A binder to this DUF3841 domain-containing protein faces a chemically mixed site, where aromatic rings from helices, strands and loops lie among polar and charged groups. The problem is to cover the nonpolar surface while leaving no buried polar group without a partner.

Target sequence: MTLWTIQTIDWYNDFLKKGTIYVSREHIDEYYDFCLFGYNWLRNKMDSSVGKRPFQNCYPIWAWYQYKNSEKKKPDLRAVGFLRKGTRGVRIEIKKKESEVLLSDFMLWQIPYFHHDFIGRNKNERKNFSNKLEKIGMATSHIGKLPKDLRKEMIKSWDRVLDLDFNDRYFTKARKNKRIQATFWSLSIDEVVKVDEFTAR

Starting nanobody: QVQLVESGGGLVQAGGSLRLSCVVSGSISDLAVMGWYRQAPGKQRELVAAITGSGLTYYVDSVKGRFTISKDNAKKTVYLQMNSLKPEDTADYFCNLFYPPFRSYSVWGQGTQVTVSS

Computed backbone of the complex, before any changes:
């Protein structure tokens, strides 16, 4: 499986020294504290699908499987938003075993990460969940306050983040038009195919 | 370079409304998440509302139902419509642009003051 990860030149130099690299909790920006629940959900899914995390505080390494769409899989280094403008970085092309990688829908990932909402299969399922919330005067934005059964139902719906064939237009696009991200626990030097340096736009 | 300029703050009586605007200069990735934060004197900056590239929204509970975040991609502008304002909403309001966990970073505006009098 071919993936592309975008990292700073400093990260890459550290990777070269270590030969194998991991990400830990201290790499999470303080502005993401409210979304740590989604990170823990993802890490639990990785444990069961690609193997147990190597240590308690290990977080995913992120890469693109399909950056734009099925015809534009490789990140275009002319795009903005990869790194802070003026930062020297690298696009690292890597080869990974499919068994070591969890693929997810980037658009849907933002729901557990940020929004804490229910991903209904269709309009009826969305309406049914919304009606349950209205009956108890609750909102989905605060998962910790939901009754246990509704919270479990909402978290179960997030499995659709990992279902690349889910394409309800309310939430996401068809597989060929998805942005598909990849997560894995470690990166080794022997998995590197190509490195392209750039300055972030 | 990306720059964020807030406007629309001011003095308003309790129960009133204000609409904040944040204009983005420079190129924006369609992956960007834009948000409004606020900071009252002597307090830490807190998230108020956010909107994703796909248009999904998030609100803190204290403003839900009263505030609405929206964006206009053609104008590169994000808005915060603030209704039923309370004195507790008094703060400096900051626009933020950030990219989700894949090598994320953030850009801040200079802020716009909102003062709600009783």
């Amino acid at each position: 499986m071919t993936l592309w990860t975008i990292q700073t030149i400093d990260w890459y130099n550290d990777f070269l020294k270590k030969g194998t690299i991991y990400v830990s909790r201290e790499h999470i920006d303080e502005y993401y504290d409210f979304c740590l629940f989604g990170y823990n959900w993802l890490r639990n899914k990785m444990d069961s699908s690609v193997g147990k995390r190597p240590f308690q505080n290990c977080y995913p390494i992120w890469a693109w499987y399909q950056y734009k769409n099925s015809e534009k899989k490789k990140p275009d280094l002319r795009a903005v938003g990869f790194l802070r403008k003026g930062t020297r970085g690298v696009r690292i092309e890597i080869k990974k075993k499919e068994s070591e990688v969890l693929l997810s829908d980037f658009m849907l990932w933002q729901i557990p990460y940020f929004h804490h909402d229910f991903i209904g299969r269709n309009k009826n399922e969305r309406k049914n969940f919304s009606n349950k919330l209205e009956k108890i005067g609750m909102a989905t934005s605060h998962i910790g306050k939901l009754p246990k059964d509704l919270r479990k139902e909402m978290i179960k719906s997030w499995d659709r983040v990992l279902d690349l064939d889910f394409n309800d237009r309310y939430f996401t696009k068809a597989r060929k038009n998805k942005r598909i991200q990849a997560t894995f626990w470690s990166l080794s030097i022997d998995e590197v195919v190509k490195v392209d340096e750039f300055t972030a736009r | 370079q990306v720059q964020l300029v807030e406007s629309g703050g001011g003095l308003v009586q309790a129960g009133g409304s204000l609409r904040l605007s944040c204009v983005v200069s420079g190129s924006i990735s369609d992956l960007a998440v834009m948000g409004w934060y606020r900071q009252a004197p002597g307090k830490q900056r807190e998230l108020v509302a956010a909107i994703t590239g796909s248009g999904l929204t998030y609100y803190v509970d204290s403003v839900k139902g009263r505030f609405t975040i929206s964006k206009d991609n053609a104008k590169k502008t994000v808005y915060l419509q603030m209704n039923s304002l309370k004195p507790e909403d008094t703060a400096d309001y900051f626009c933020n642009l950030f990219y989700p966990p894949f090598r994320s970073y953030s850009v801040w505006g200079q802020g716009t003051q909102v003062t709600v009098s009783s």

All structures here are computed rather than measured, as is the effect of every mutation. Residues are numbered sequentially along each chain, not by an antibody convention. The starting nanobody is the first lead.

## Candidate 1

With Leu31→Met + Thr52→Asn, predicted binding goes up. In CDR1, methionine keeps leucine's contacts with target Trp64, Tyr67, Phe106 and Arg179. In CDR2, threonine rests against target Gln110, whereas asparagine hydrogen-bonds to it and touches Phe114. Either mutation could be responsible, and both are carried forward.

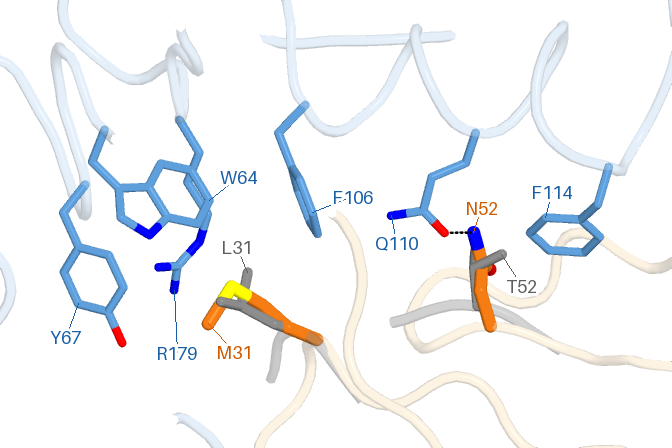
Leu31→Met + Thr52→Asn near target Trp64, Phe106, Gln110 and Phe114, with old side chains gray, new ones orange and target residues blue. Throughout, dashed lines are the polar contacts of just the one model drawn; the description keeps to bonds found in a majority of the models.

## Candidate 2

Phe98→Gln + Ser106→Glu lowers predicted affinity far below that of the current lead. In CDR3, glutamine hydrogen-bonds to target Tyr113 but gives up the ring's packing among Tyr32, Phe34 and Tyr113. Glutamate loses the hydrogen bonds from position 106 to target Tyr32 and Arg84. Both losses may contribute.

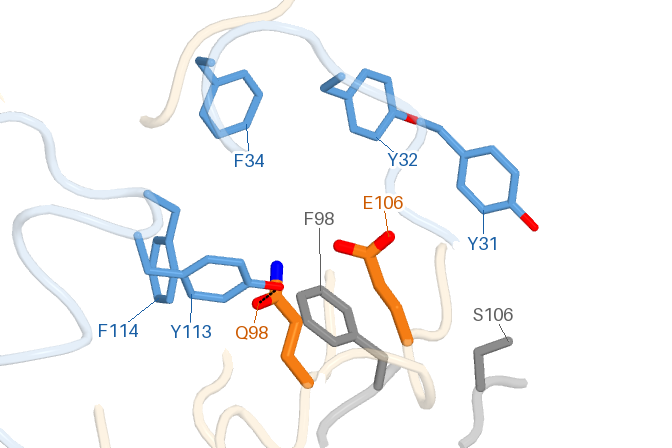
Phe98→Gln + Ser106→Glu near target Tyr32, Phe34 and Tyr113.

## Candidate 3

Introduced into this binder, Ser29→Met + Pro100→Ala is a large setback for predicted binding. The CDR1 serine only grazes target Val80, while the proline lies against target Phe106 and Tyr113 and may stiffen CDR3. The mutant cannot be placed reliably, so its contacts are unknown.

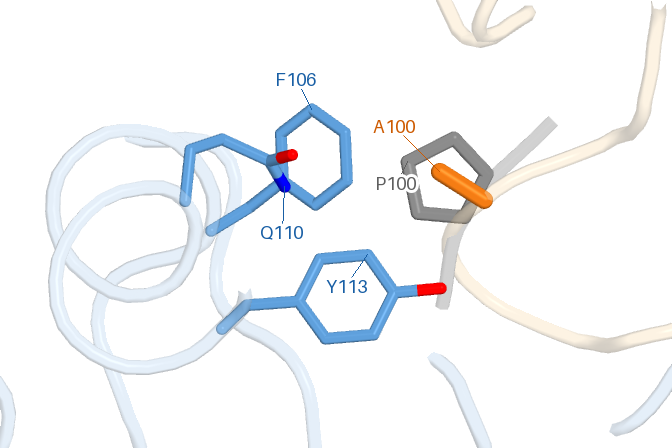
Pro100→Ala near target Phe106, Gln110 and Tyr113.

## Candidate 4

The Tyr58→Phe + Pro101→Glu variant is expected to engage the target less strongly than the current lead. Position 58, in CDR2, still meets target Phe114. Binder Pro101 sits among target Trp62, Trp64, Phe106 and Gln181, of which glutamate retains only Trp62 and Phe106. A carboxylate is probably costly to bury between these rings.

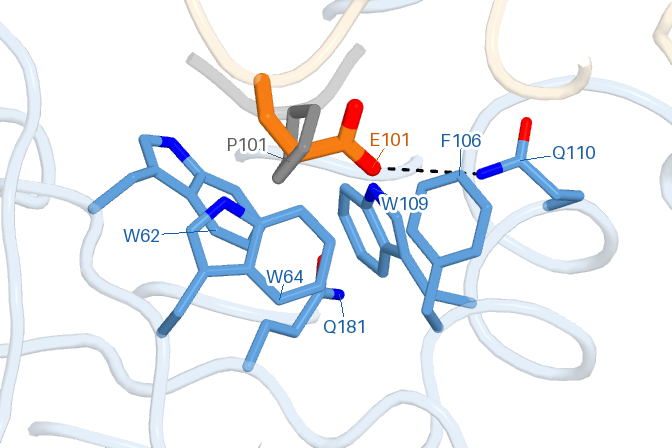
Pro101→Glu near target Trp62, Trp64, Phe106 and Gln181.

## Candidate 5

Predicted binding with Met31→Leu + Arg103→Tyr holds about level. The CDR3 arginine has no stable partner, whereas tyrosine reaches target Val23, Ile28 and Tyr39 and hydrogen-bonds to Trp62 and the Pro60 backbone. However, position 31 loses target Tyr67, and binder Pro100 and Pro101 lose some packing. Gains and losses may cancel, and the lead is unchanged.

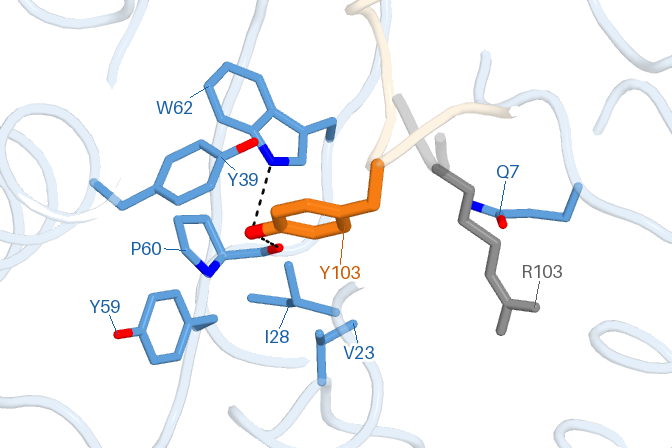
Arg103→Tyr near target Val23, Ile28, Tyr39, Pro60 and Trp62.

## Candidate 6

For Arg103→Asn, computed binding goes up. Replacing the unengaged arginine, asparagine touches target Tyr32 and hydrogen-bonds to Tyr39 and Tyr113. A short, neutral amide appears to suit this tyrosine cluster. The gain belongs to this single mutation, which joins the lead.

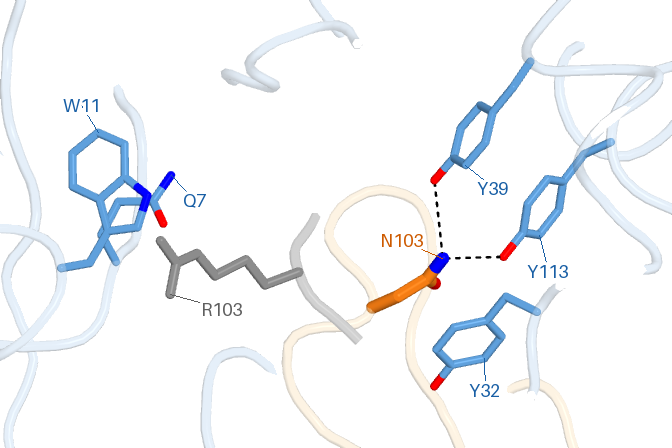
Arg103→Asn near target Tyr32, Tyr39 and Tyr113.

## Candidate 7

With Asn103→Trp + Tyr105→Phe, predicted binding drops sharply. Tryptophan trades asparagine's hydrogen bonds for a contact with target Val23, perhaps because it is too bulky for the same spot. Phenylalanine keeps target Leu83 and Arg84 but loses Gly81 and Phe82.

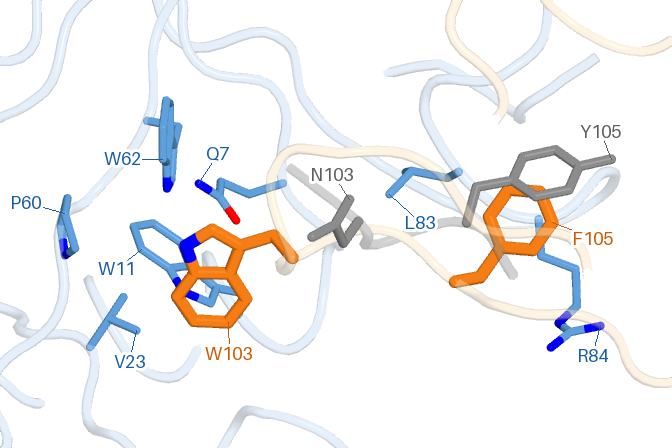
Asn103→Trp + Tyr105→Phe near target Val23, Leu83 and Arg84.

## Candidate 8

Ser54→Ile greatly decreases modelled affinity relative to the current lead. The CDR2 serine makes no lasting contact, and isoleucine gains one with target Met107. Yet binder Asn52 loses its hydrogen bond to target Gln110, and binder Asn103 parts from target Tyr32 and Tyr113. The added bulk may shift how the nanobody sits.

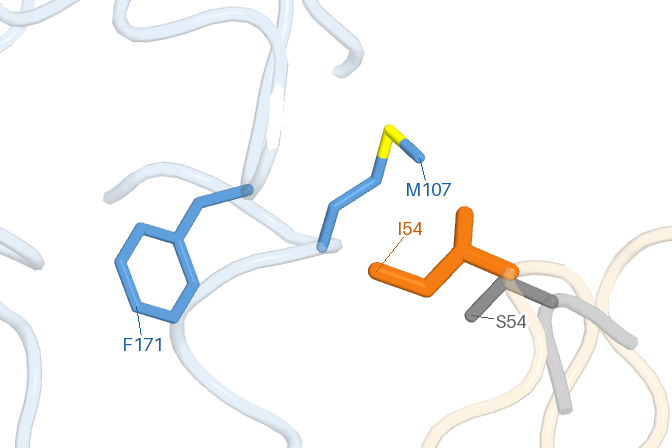
Ser54→Ile near target Met107 and Phe171.

## Candidate 9

Ser29→Arg + Tyr99→Ile is predicted to be a severe setback for binding. The original residues meet the same target loop, serine brushing Val80 and tyrosine covering Gly81. No dependable arrangement emerges for the mutant complex, so contacts cannot explain the loss.

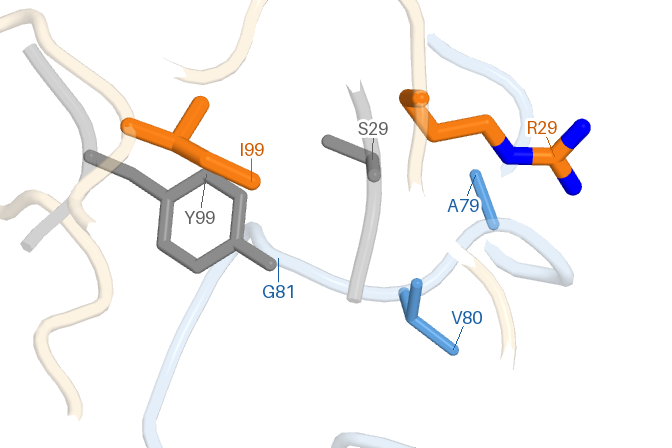
Ser29→Arg + Tyr99→Ile near target Ala79, Val80 and Gly81.

## Candidate 10

The Pro100→Leu + Phe102→Thr variant is modelled as binding far less strongly than the current lead. Leucine keeps proline's partners and adds target Gln110, though it lacks the ring that restrains the backbone. Binder Phe102 spans target Trp62, Ala63 and Trp64, while threonine reaches only Trp62, probably leaving this strand poorly covered.

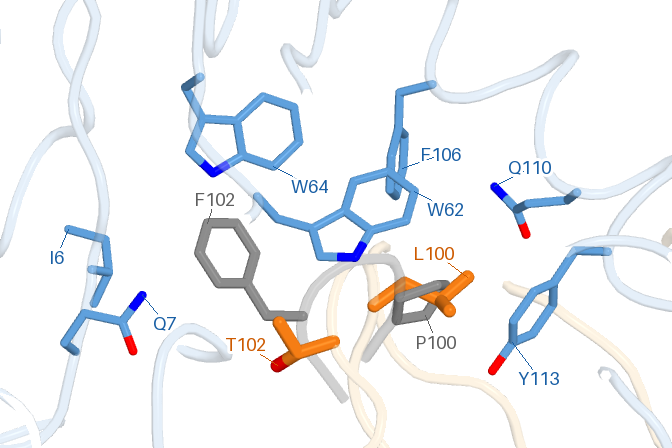
Pro100→Leu + Phe102→Thr near target Trp62, Trp64, Phe106 and Tyr113.

## Candidate 11

Predicted binding with Thr57→Leu + Phe102→Tyr worsens greatly. Position 57, in CDR2, keeps its backbone hydrogen bond to target His115. Tyrosine adds only a hydroxyl at 102, yet loses target Ala63 and Trp64, suggesting that this surface has little room for a polar tip.

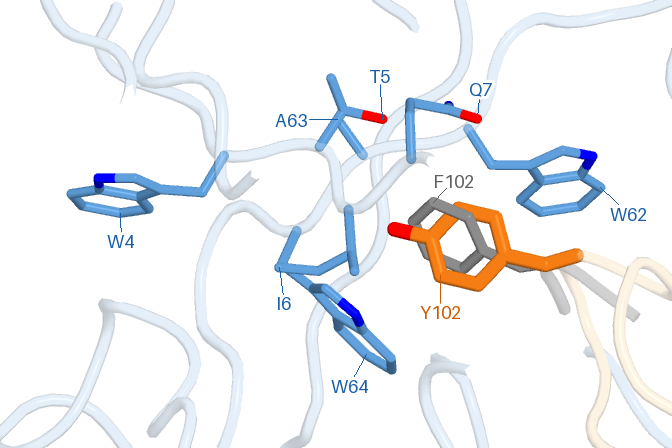
Phe102→Tyr near target Thr5, Trp62, Ala63 and Trp64.

## Candidate 12

For Tyr58→Leu + Ser104→Val, computed binding falls steeply. Leucine retains target Phe114 and adds Phe34. Valine exchanges serine's hydrogen bond to the target Phe82 backbone for contact with Leu83. Binder Asn52 also loses its bond to target Gln110, but the contacts single out no cause.

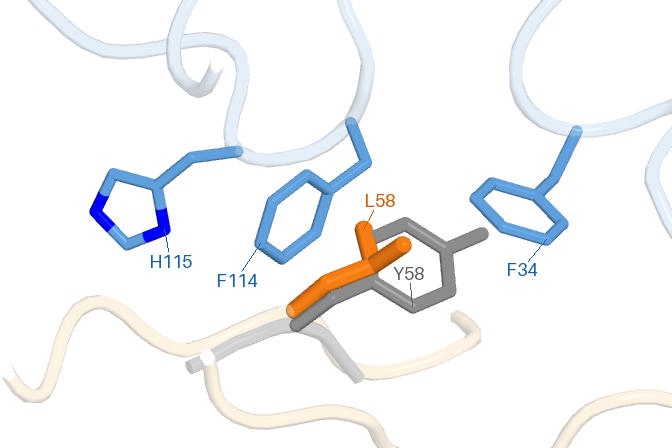
Tyr58→Leu near target Phe34, Phe114 and His115.

## Candidate 13

With Thr57→Asp + Asn103→Tyr, predicted binding goes down. The backbone bond from position 57 to target His115 survives. Tyrosine lies against target Ile28, Tyr39 and Trp62, hydrogen-bonding to the last, which may not repay the loss of asparagine's bonds to Tyr39 and Tyr113.

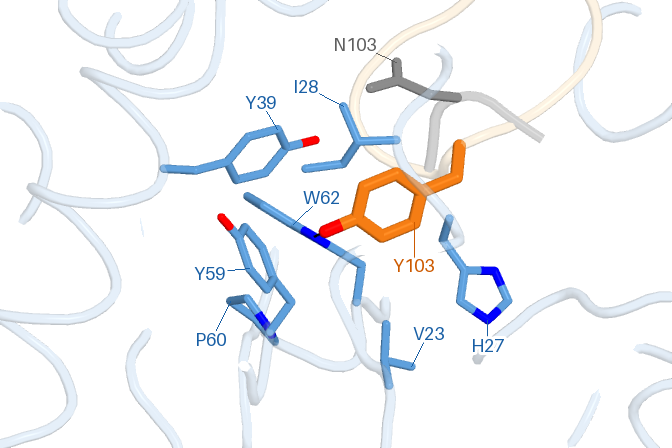
Asn103→Tyr near target Ile28, Tyr39 and Trp62.

## Candidate 14

Ser104→Leu + Ser106→Asn increases predicted affinity over the current lead. Leucine gives up the bond to the target Phe82 backbone for nonpolar contact with Leu83. At 106, a backbone hydrogen bond to target Arg84 gives way to a bond from asparagine to target Tyr32. Valine also reaches Leu83 in candidate 12, so that contact alone guarantees no gain. Both mutations enter the lead.

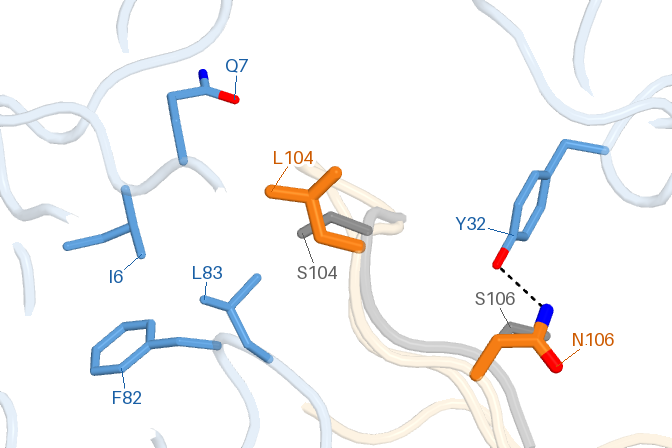
Ser104→Leu + Ser106→Asn near target Tyr32, Phe82 and Leu83.

## Candidate 15

Introduced alone, Ser29→Trp is a major setback for expected binding. Serine merely skims target Val80, and the mutant has no trustworthy placement. Candidates with methionine or arginine here behave likewise, suggesting that this position cannot accommodate a large side chain.

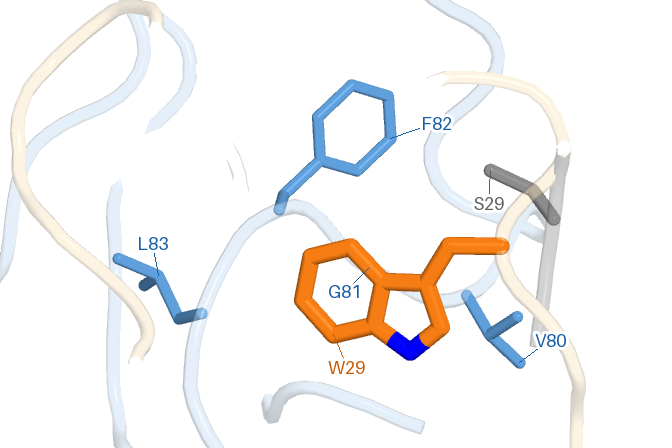
Ser29→Trp near target Val80, Gly81 and Phe82.

## Candidate 16

The Thr57→Asn + Asn103→Tyr variant is predicted to hold the target less tightly than the current lead. Position 57 again keeps its backbone bond. Tyrosine preserves asparagine's partners, target Tyr32 and Tyr113, and bonds to Tyr39, while binder Pro101 loses target Gln181. These contacts do not clearly explain the decline.

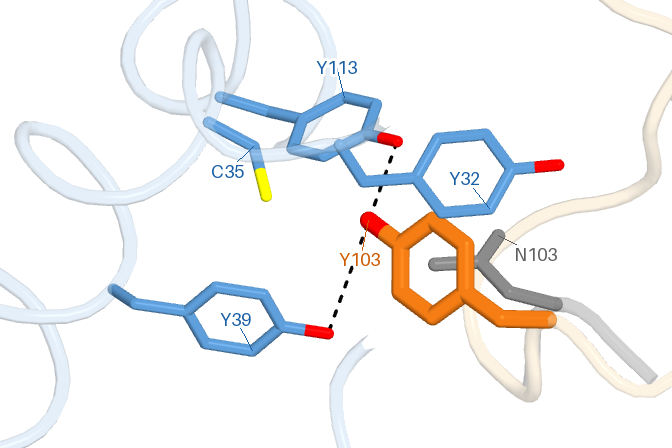
Asn103→Tyr near target Tyr32, Tyr39 and Tyr113.

## Candidate 17

Modelled binding with Asn52→Thr + Asn103→Tyr worsens sharply. Threonine keeps target Phe114 and adds Gln110. Tyrosine bonds to target Tyr39 but loses the Tyr32 contact and the Tyr113 hydrogen bond. Packing also thins at binder Leu56, Phe98 and Phe102. The steeper fall than in candidate 16 hints that binder Asn52 matters, without isolating it.

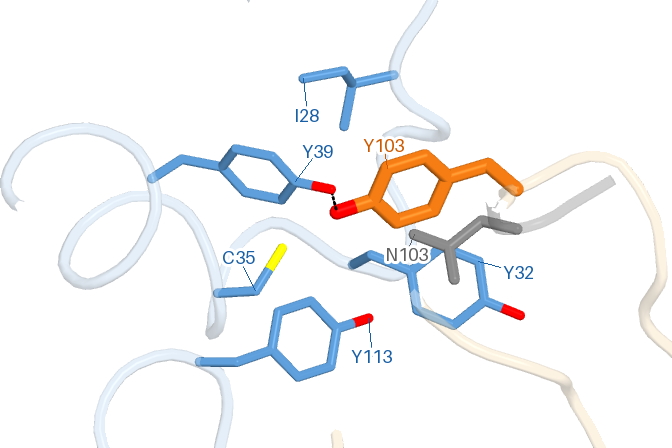
Asn103→Tyr near target Ile28, Tyr32, Tyr39 and Tyr113.

## Candidate 18

For Tyr58→Asn + Phe102→Thr, predicted binding goes down. Asparagine gains a hydrogen bond to the target Phe114 backbone but loses Phe34. Threonine keeps only target Trp62, abandoning Thr5, Ile6, Ala63 and Trp64. Lost aromatic packing is a likely cost.

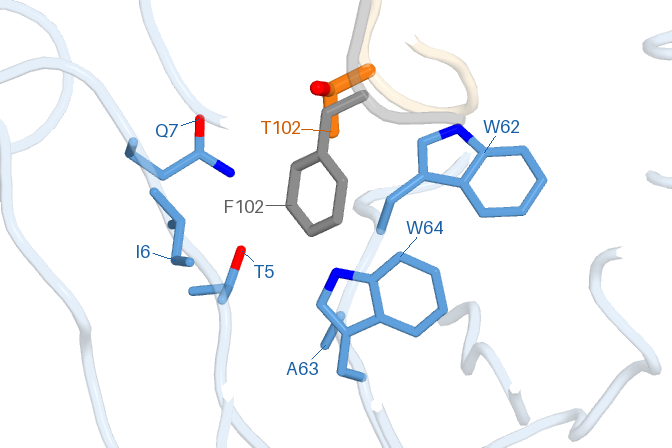
Phe102→Thr near target Thr5, Ile6, Trp62 and Trp64.

## The resulting design

The best design is candidate 14, which carries Leu31→Met + Thr52→Asn + Arg103→Asn + Ser104→Leu + Ser106→Asn. Its interface is modelled with confidence, and its predicted binding is far better than that of the starting nanobody.

Final sequence: QVQLVESGGGLVQAGGSLRLSCVVSGSISDMAVMGWYRQAPGKQRELVAAINGSGLTYYVDSVKGRFTISKDNAKKTVYLQMNSLKPEDTADYFCNLFYPPFNLYNVWGQGTQVTVSS

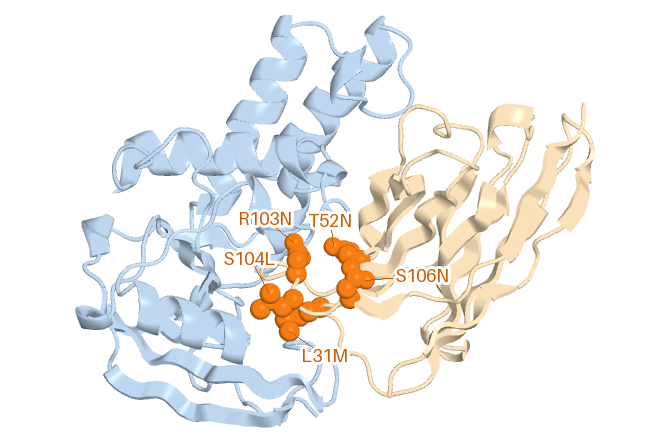
The final complex, with the target pale blue, the binder pale orange and the mutated side chains as orange spheres.

The predictions favor a CDR3 that meets the target's aromatic surface with rings of its own. Binder Phe98 lies among target Tyr32, Phe34 and Tyr113, binder Pro100 and Pro101 cover target Phe106, and binder Phe102 spans the target strand from Trp62 to Trp64. Binder Tyr99 and Tyr105 line the target loop from Gly81 to Arg84, while Tyr58 in CDR2 covers target Phe34 and Phe114. Every candidate altering one of these fares worse, although each also carries a second mutation.

Around this core, the predictions favor compact amides and flexible nonpolar side chains. The clearest case is binder Asn103, among the target's tyrosines. Binder Met31 with Asn52, and Leu104 with Asn106, are supported only as pairs. The changes to avoid in the binder are bulk at 29 or 54 and, less certainly, a charge at 101, a smaller or hydroxyl-bearing residue at 102, and an aromatic ring in place of asparagine at 103.